A tyrosine on a β-strand, with acidic residues close by, is the landmark of this site on a putative pterin-4-alpha-carbinolamine dehydratase from Pseudomonadota.

Target sequence: MSDSFCDLAGQTCVPCEGGIAALTAAEAKALMPQLHQDWELADDASYIERDFRFKGFAKAVYTTNAACFLADQQNHHPDIRMGWGYCTVRFCTHAVNGLSDNDFICAAKLDAIVGN

Starting minibinder, 94 residues: SPDTREVEVIILIEQSDGVNVLFEVTLRVDGDTATVIDVKPSRPVKNVKASVTKLESRDPNRLRFEVTLTATDPNGVEVERKQRLIVERRKHHQ

Structure prediction before any mutation:
């Protein structure tokens, strides 16, 4: 649509209402370059995931809290696993049984919060 | 073999002249290994190379790969981009 290929972080998540289809694998693959390189796409395009690694526990907690705050702001929530030295954030959209634009918008916003 | 799949990855390179090039990279995943079998740029690009590396996975049911693509832009600058993917292992049938 827009010639601006890389402004996901500036967008706002929109509720997924009935009848909306998941992104195709081709669509999801095309969005991956807009995210931090550590984001990983499942080969069936059912989710995206980033595994944050740290030396310690505190930064894992901080990253978890950042994702939680972002998720509530956007009303779109990831699955998070965390422990000493790691925080794994997975986005998917259950309403479409796959990925939506919201997953990519939230991933890009998280990238902006945590930085490189 | 029954465990062989082709998986496509899209990689974007932003060139120094502001022109973006998309690369469709095709991997053949066979068991626990992956090889690059095709690279299709959206426009002509010099010195295109692509490779794939397996990453360690904490989940024995998941394979993780990283594709590295390099090319030379019109100004002679070498550029590099990486893209990761997860491949779920197929369950053994009984």
């Amino acid at each position: 649509m827009s010639d601006s290929f890389c402004d996901l972080a500036g967008q706002t998540c929109v509720p997924c209402e009935g009848g909306i289809a998941a992104l195709t694998a081709a669509e999801a693959k095309a969005l991956m370059p807009q995210l931090h390189q550590d984001w990983e796409l499942a080969d069936d395009a059912s989710y995206i995931e980033r595994d944050f690694r740290f030396k310690g526990f505190a930064k894992a907690v901080y990253t978890t809290n950042a994702a939680c705050f972002l998720a509530d702001q956007q009303n779109h929530h990831p699955d998070i696993r965390m422990g000493w030295g790691y925080c794994t954030v997975r986005f998917c959209t259950h309403a479409v049984n796959g990925l939506s634009d919201n997953d990519f918008i939230c991933a890009a916003k998280l990238d902006a919060i945590v930085g490189n | 073999s029954p465990d062989t799949r082709e998986v496509e990855v899209i990689i974007l390179i932003e060139q120094s002249d502001g022109v973006n090039v998309l690369f469709e990279v095709t991997l053949r995943v066979d068991g626990d290994t992956a090889t690059v079998i095709d690279v299709k740029p959206s426009r002509p690009v010099k010195n295109v190379k692509a490779s794939v590396t397996k990453l360690e996975s904490r989940d024995p049911n998941r394979l993780r790969f990283e594709v590295t693509l390099t090319a030379t832009d019109p100004n002679g600058v070498e550029v590099e981009r990486k893209q990761r993917l997860i491949v779920e292992r197929r369950k053994h049938h009984q």

All structures and outcomes here were computed rather than measured, so they may not hold in an experiment.

In the starting model, binder strand 6 made backbone hydrogen bonds to target L41 and D43 and lay against that tyrosine, Y47. Strand 5 offered arginines to target E40 and E49, while strand 1 met the target helix carrying K29 and P33. Each round changed the current lead, initially this starting design.

## Round 1: V87→K

Binder V87, on strand 6, rested against target D43. Lysine there ranked worse, and the variant had no reliable pose. A salt bridge to the aspartate might have seemed plausible, but valine's β-branched shape may matter more, since it favors an extended backbone.

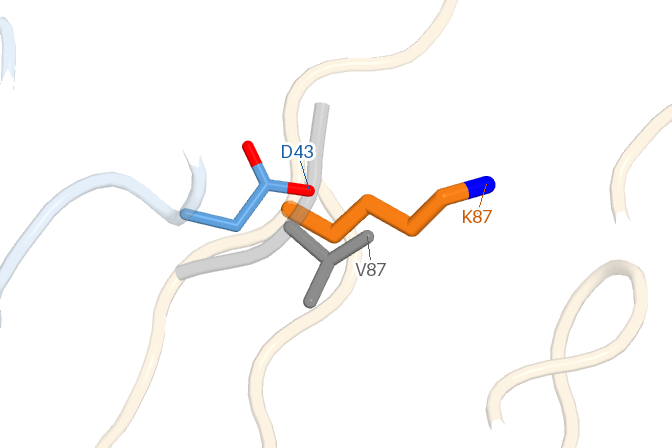
V87→K beside target D43, with the old side chain in gray, the new one in orange and target residues in blue. Throughout, dashed lines are the polar contacts of just the one model drawn; the text counts only contacts that most of the models share.

## Round 2: I86→F

Binder I86 sat against target E40 and Y47 while its backbone paired with L41 and D43. Phenylalanine was predicted to impair binding severely. No dependable complex emerged, possibly because the larger ring could not fit without prying the paired backbones apart.

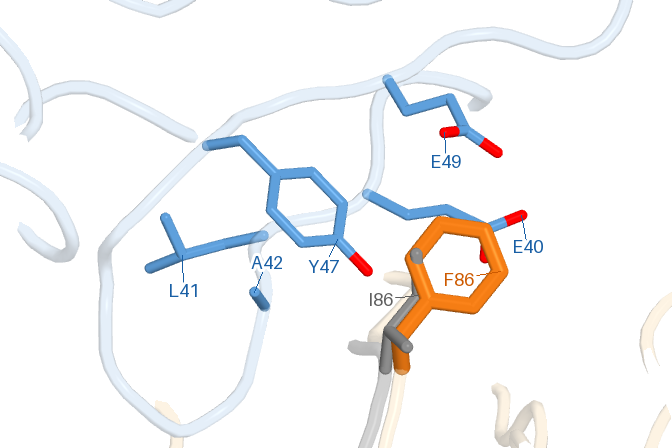
I86→F among target E40, L41, A42, Y47 and E49.

## Round 3: E8→W and R62→K

Binder E8 had a backbone hydrogen bond to target K29, and binder R62 hydrogen-bonded to target Y47 and formed a salt bridge with E49, close to the like-charged R90. The calculation strongly disfavored the pair. With no trustworthy pose, the cost could not be divided between tryptophan's bulk and lysine's shorter reach.

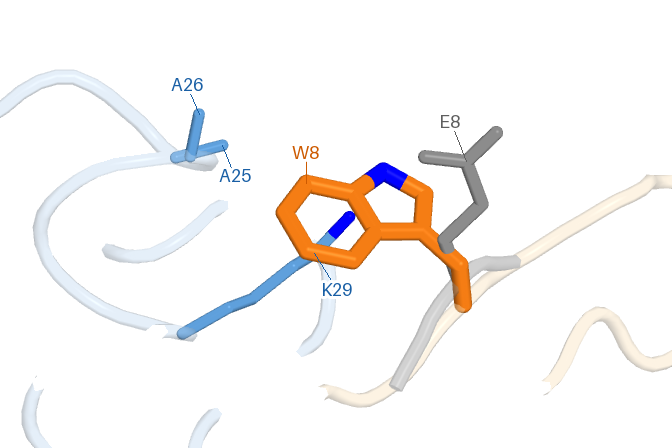
E8→W, overlaid on the earlier design's pose, near target A25, A26 and K29.

## Round 4: R5→M

On strand 1, binder R5 formed a salt bridge with target D43. Methionine ranked far worse and left the binder's placement uncertain. It keeps a long, flexible side chain but has no charge, which suggests that the charge pairing mattered.

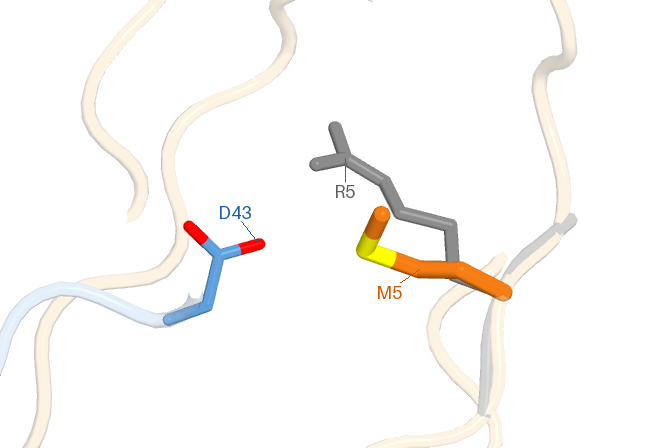
R5→M near target D43, laid onto the earlier design's pose.

## Round 5: E8→P and E88→H

Binder E8 made its backbone hydrogen bond to target K29, and binder E88 hydrogen-bonded to target Y47. Together the changes were predicted to diminish binding sharply, and no clear pose resulted. Proline is a reasonable suspect because it lacks a backbone NH and tends to disrupt strands, though it was not tested alone.

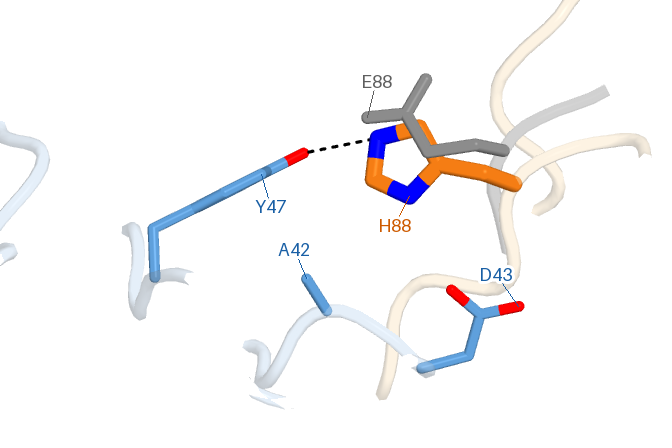
E88→H with target A42, D43 and Y47.

## Round 6: I10→L and E88→L

Binder I10 leaned on K29 and A30 of the target helix, while binder E88 supplied a hydrogen bond to target Y47. The double leucine variant ranked worse. It could not be placed reliably, and either the loss of β-branching at position 10 or the loss of a polar group at 88 could have contributed.

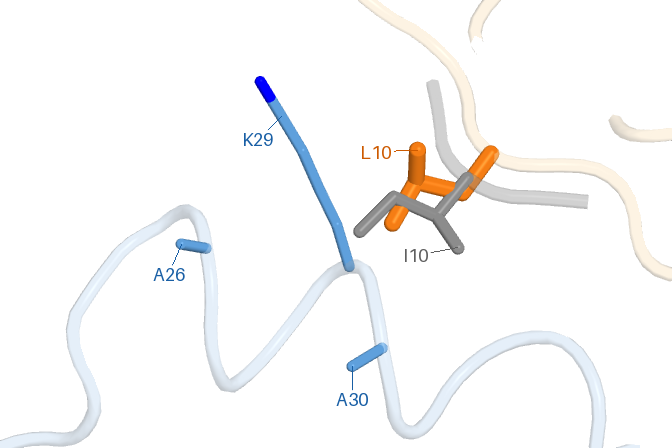
I10→L beside target A26, K29 and A30.

## Round 7: E8→S

This round changed only binder E8, with its backbone hydrogen bond to target K29. Serine was predicted to improve binding, and the variant became the current lead.

S8 hydrogen-bonded to K29. Over on strand 6, binder R84 gained a salt bridge with target E40, and binder L85 settled against target D43. Glutamate near lysine looks attractive on paper, but the starting model had shown no salt bridge between them. A smaller residue may have let the whole binder seat more closely.

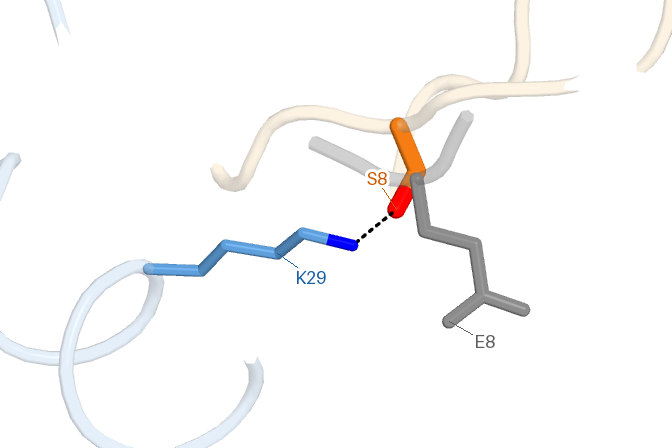
E8→S next to target K29.

## Round 8: S8→W and V87→T

The binder's new S8 hydrogen-bonded to target K29, and its V87 touched target D43. This combination ranked far below the current lead and gave no credible pose. Tryptophan at position 8 had now appeared in two poor variants, consistent with crowding, although threonine's added polarity at 87 could also have been costly.

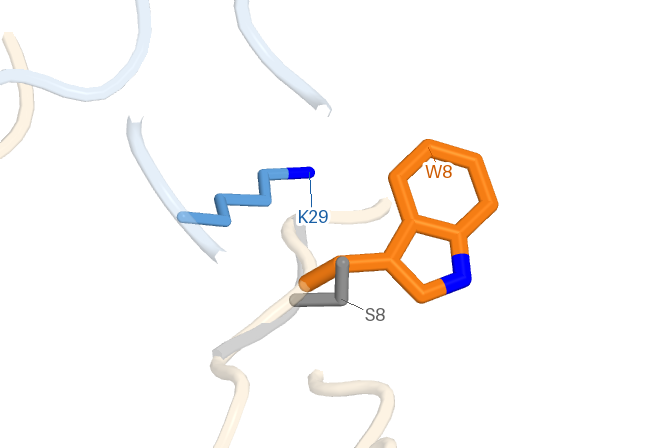
S8→W near target K29, superimposed on the earlier design's pose.

## Round 9: I10→Y and E88→H

Binder I10 contacted target K29 and A30, and binder E88 bonded to target Y47. The calculation disfavored the two changes together.

Y10 kept the helix contacts and also reached target P33. H88 lay against Y47, hydrogen-bonded to it and made a backbone hydrogen bond to target D43, while binder L85 lost its contact with D43. These mostly richer contacts do not explain the lower ranking.

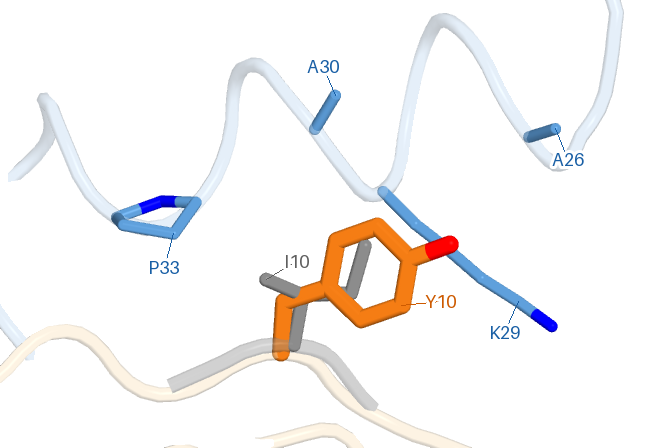
I10→Y alongside target A26, K29, A30 and P33.

## Round 10: R58→Y and E88→H

From a binder loop, R58 formed a salt bridge with target D51, touched target Y86 and hydrogen-bonded to target T88, but it also sat near the target's positive R53. Binder E88 still bonded to target Y47. The pair was predicted to boost binding, and both changes were carried forward.

Y58 only grazed R53. H88 nestled against target A42 and Y47 and hydrogen-bonded to D43 and Y47. Elsewhere, binder I10 reached target P33, binder E66 came near the like-charged target D38, and binder L85 lost its packing against D43. Relief of repulsion at 58 and a ring against Y47 are both plausible benefits, but neither was isolated. Since H88 was also present in round 9, suspicion there shifts toward Y10.

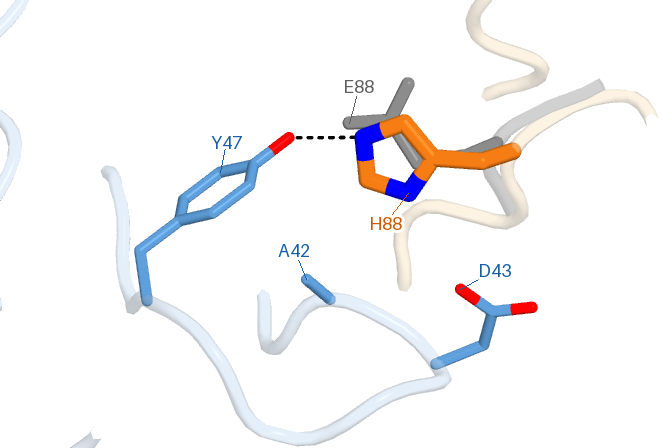
E88→H amid target A42, D43 and Y47.

## Round 11: Q83→L and V87→S

Binder Q83 lay against target M32 and hydrogen-bonded to the backbone of W39, while binder V87 met target D43. Binding was predicted to be greatly impaired, with no well-defined complex. Leucine cannot make glutamine's side-chain hydrogen bond, and serine favors strands less than valine does, so either could have unsettled strand 6.

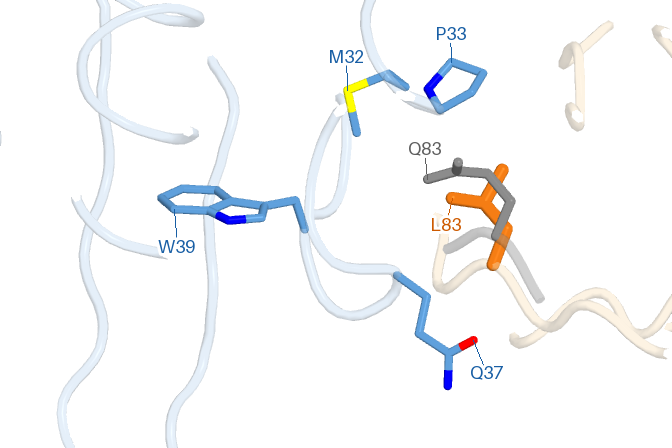
Q83→L, placed on the earlier design's pose, with target M32, P33, Q37 and W39.

## Round 12: Q15→R and L85→V

Binder Q15 had no consistent contact with the target, and binder L85 only brushed target E40 and L41. The variant ranked far worse and had no reliable pose. Such sparse contacts do not account for the drop, and an effect on the binder's own fold is only a guess.

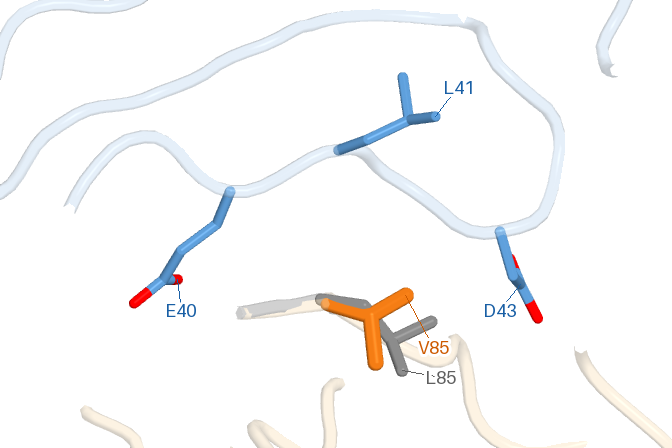
L85→V near target E40, L41 and D43.

## Round 13: R64→N and L85→H

Binder R64 formed a salt bridge with target E40, while binder L85 made glancing contact with target E40 and L41. The pair was heavily disfavored by the calculation, and its placement was unresolved. Asparagine removes the charge that paired with E40. However, this was also another large drop involving L85, so the blame may be shared.

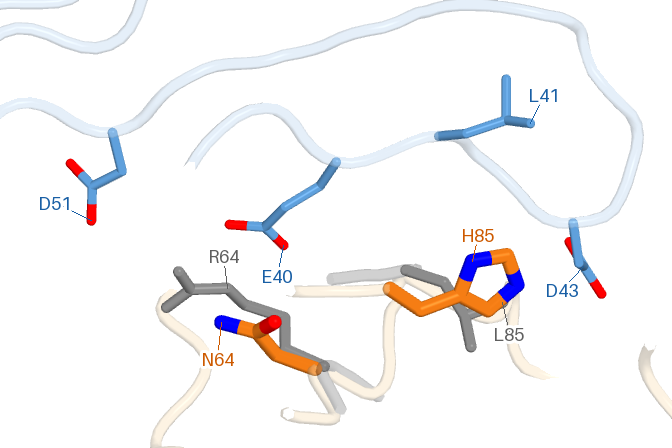
L85→H and R64→N, overlaid on the earlier design's pose, with target E40, L41, D43 and D51.

## Round 14: S8→T and L22→I

Binder S8 hydrogen-bonded to target K29, and binder L22, on strand 2, had no lasting target contact. These conservative changes were predicted to diminish binding. T8 kept the hydrogen bond to K29 and added a backbone one, while I22 touched target F5. The contacts offer no explanation, and either change could be responsible.

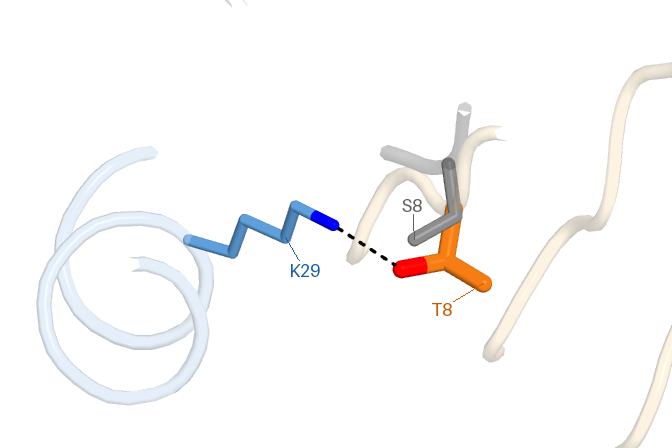
S8→T beside target K29.

## Round 15: N20→K and R62→E

Binder N20 made no regular contact with the target. Binder R62 paired with target E49 but lay close to the positive target R90. The variant ranked better and became the current lead.

K20 just skimmed target C6. E62 formed a salt bridge with R90 and a hydrogen bond to target Y47, although it now faced a like charge in E49. Binder Y58 gained a hydrogen bond to E49 and settled against both E49 and target T88. The charge reversal may have satisfied R90 while freeing E49 for the tyrosine, but a contribution from K20 cannot be excluded.

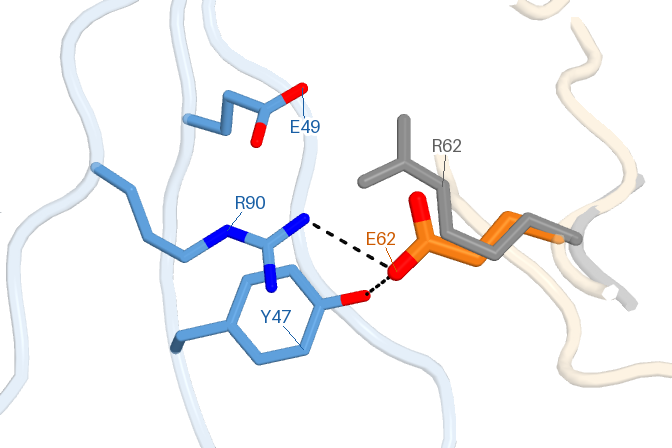
R62→E with target Y47, E49 and R90.

## Round 16: S8→Y and R84→N

Binder S8 bonded to target K29, and binder R84 lay along target D38 and E40, forming salt bridges with both. The calculation strongly disfavored this variant and found no convincing pose. A bulky ring at position 8, the missing positive charge at 84, or both could explain that.

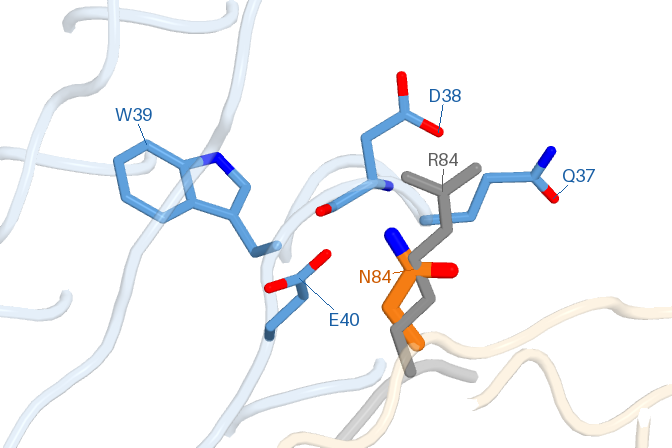
R84→N, laid onto the earlier design's pose, near target Q37, D38, W39 and E40.

## Round 17: R64→K and R84→K

Binder R64 now bridged target E40 and E49, near R90, while binder R84 bridged target D38 and E40. The double lysine variant ranked far worse.

K64 kept its salt bridges and added one to target D51. K84 still touched D38 and E40 but paired only with D38. Binder Y58 also lost its hydrogen bond to E49 and its packing against E49 and target R81. Charge alone was apparently not enough, perhaps because arginine's broad guanidinium group organizes neighboring side chains in a way lysine cannot. Which position mattered more remained open.

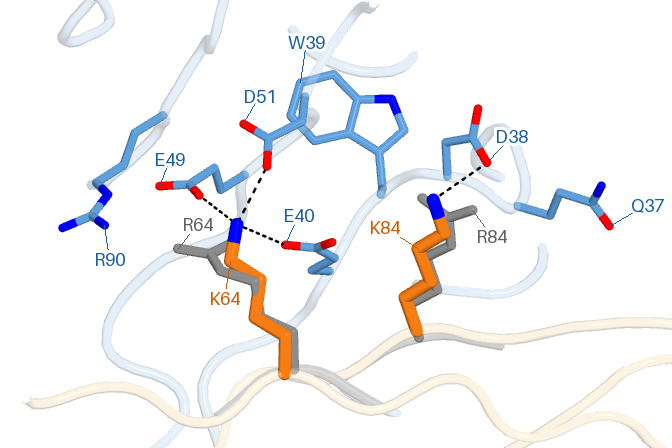
R84→K and R64→K among target Q37, D38, W39, E40, E49, D51 and R90.

## What the predictions favor

The best design was the lead from round 15, which carried E8→S, N20→K, R58→Y, R62→E and E88→H. It ranked far better than the start, and its interface was modelled with confidence.

Final sequence: SPDTREVSVIILIEQSDGVKVLFEVTLRVDGDTATVIDVKPSRPVKNVKASVTKLESYDPNELRFEVTLTATDPNGVEVERKQRLIVHRRKHHQ

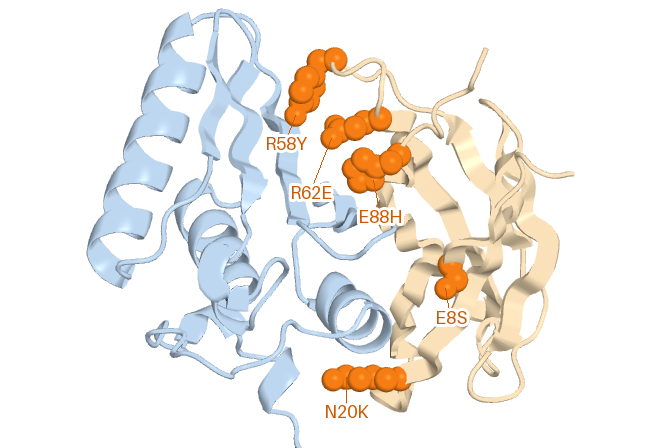
The whole final complex, with the target in pale blue, the binder in pale orange and side chains that differ from the start as orange spheres.

The predictions favor a binder strand paired with the target backbone at L41 and D43. On that strand, they favor β-branched I86 against target Y47 and V87 against target D43. The best design also had Q83 bonding to the target's W39 backbone and H88 offering Y47 both a ring and a hydrogen bond.

Around the strand, they favor charges matched locally: binder R5 for target D43, R64 for target E40 and E49, and R84 for target D38 and E40. Near target R90, the preferred arrangement had an acidic binder E62, with binder Y58 covering target E49. Y58, E62 and H88 each arrived with a second change, so their individual value is less certain than that of the small, polar S8 facing target K29.

The clearest things to avoid are phenylalanine at binder position 86, lysine at 87 and loss of the charge at 5. Paired changes also argue, less directly, against aromatics or proline at 8, replacing I10 or L85, and swapping both R64 and R84 for lysine.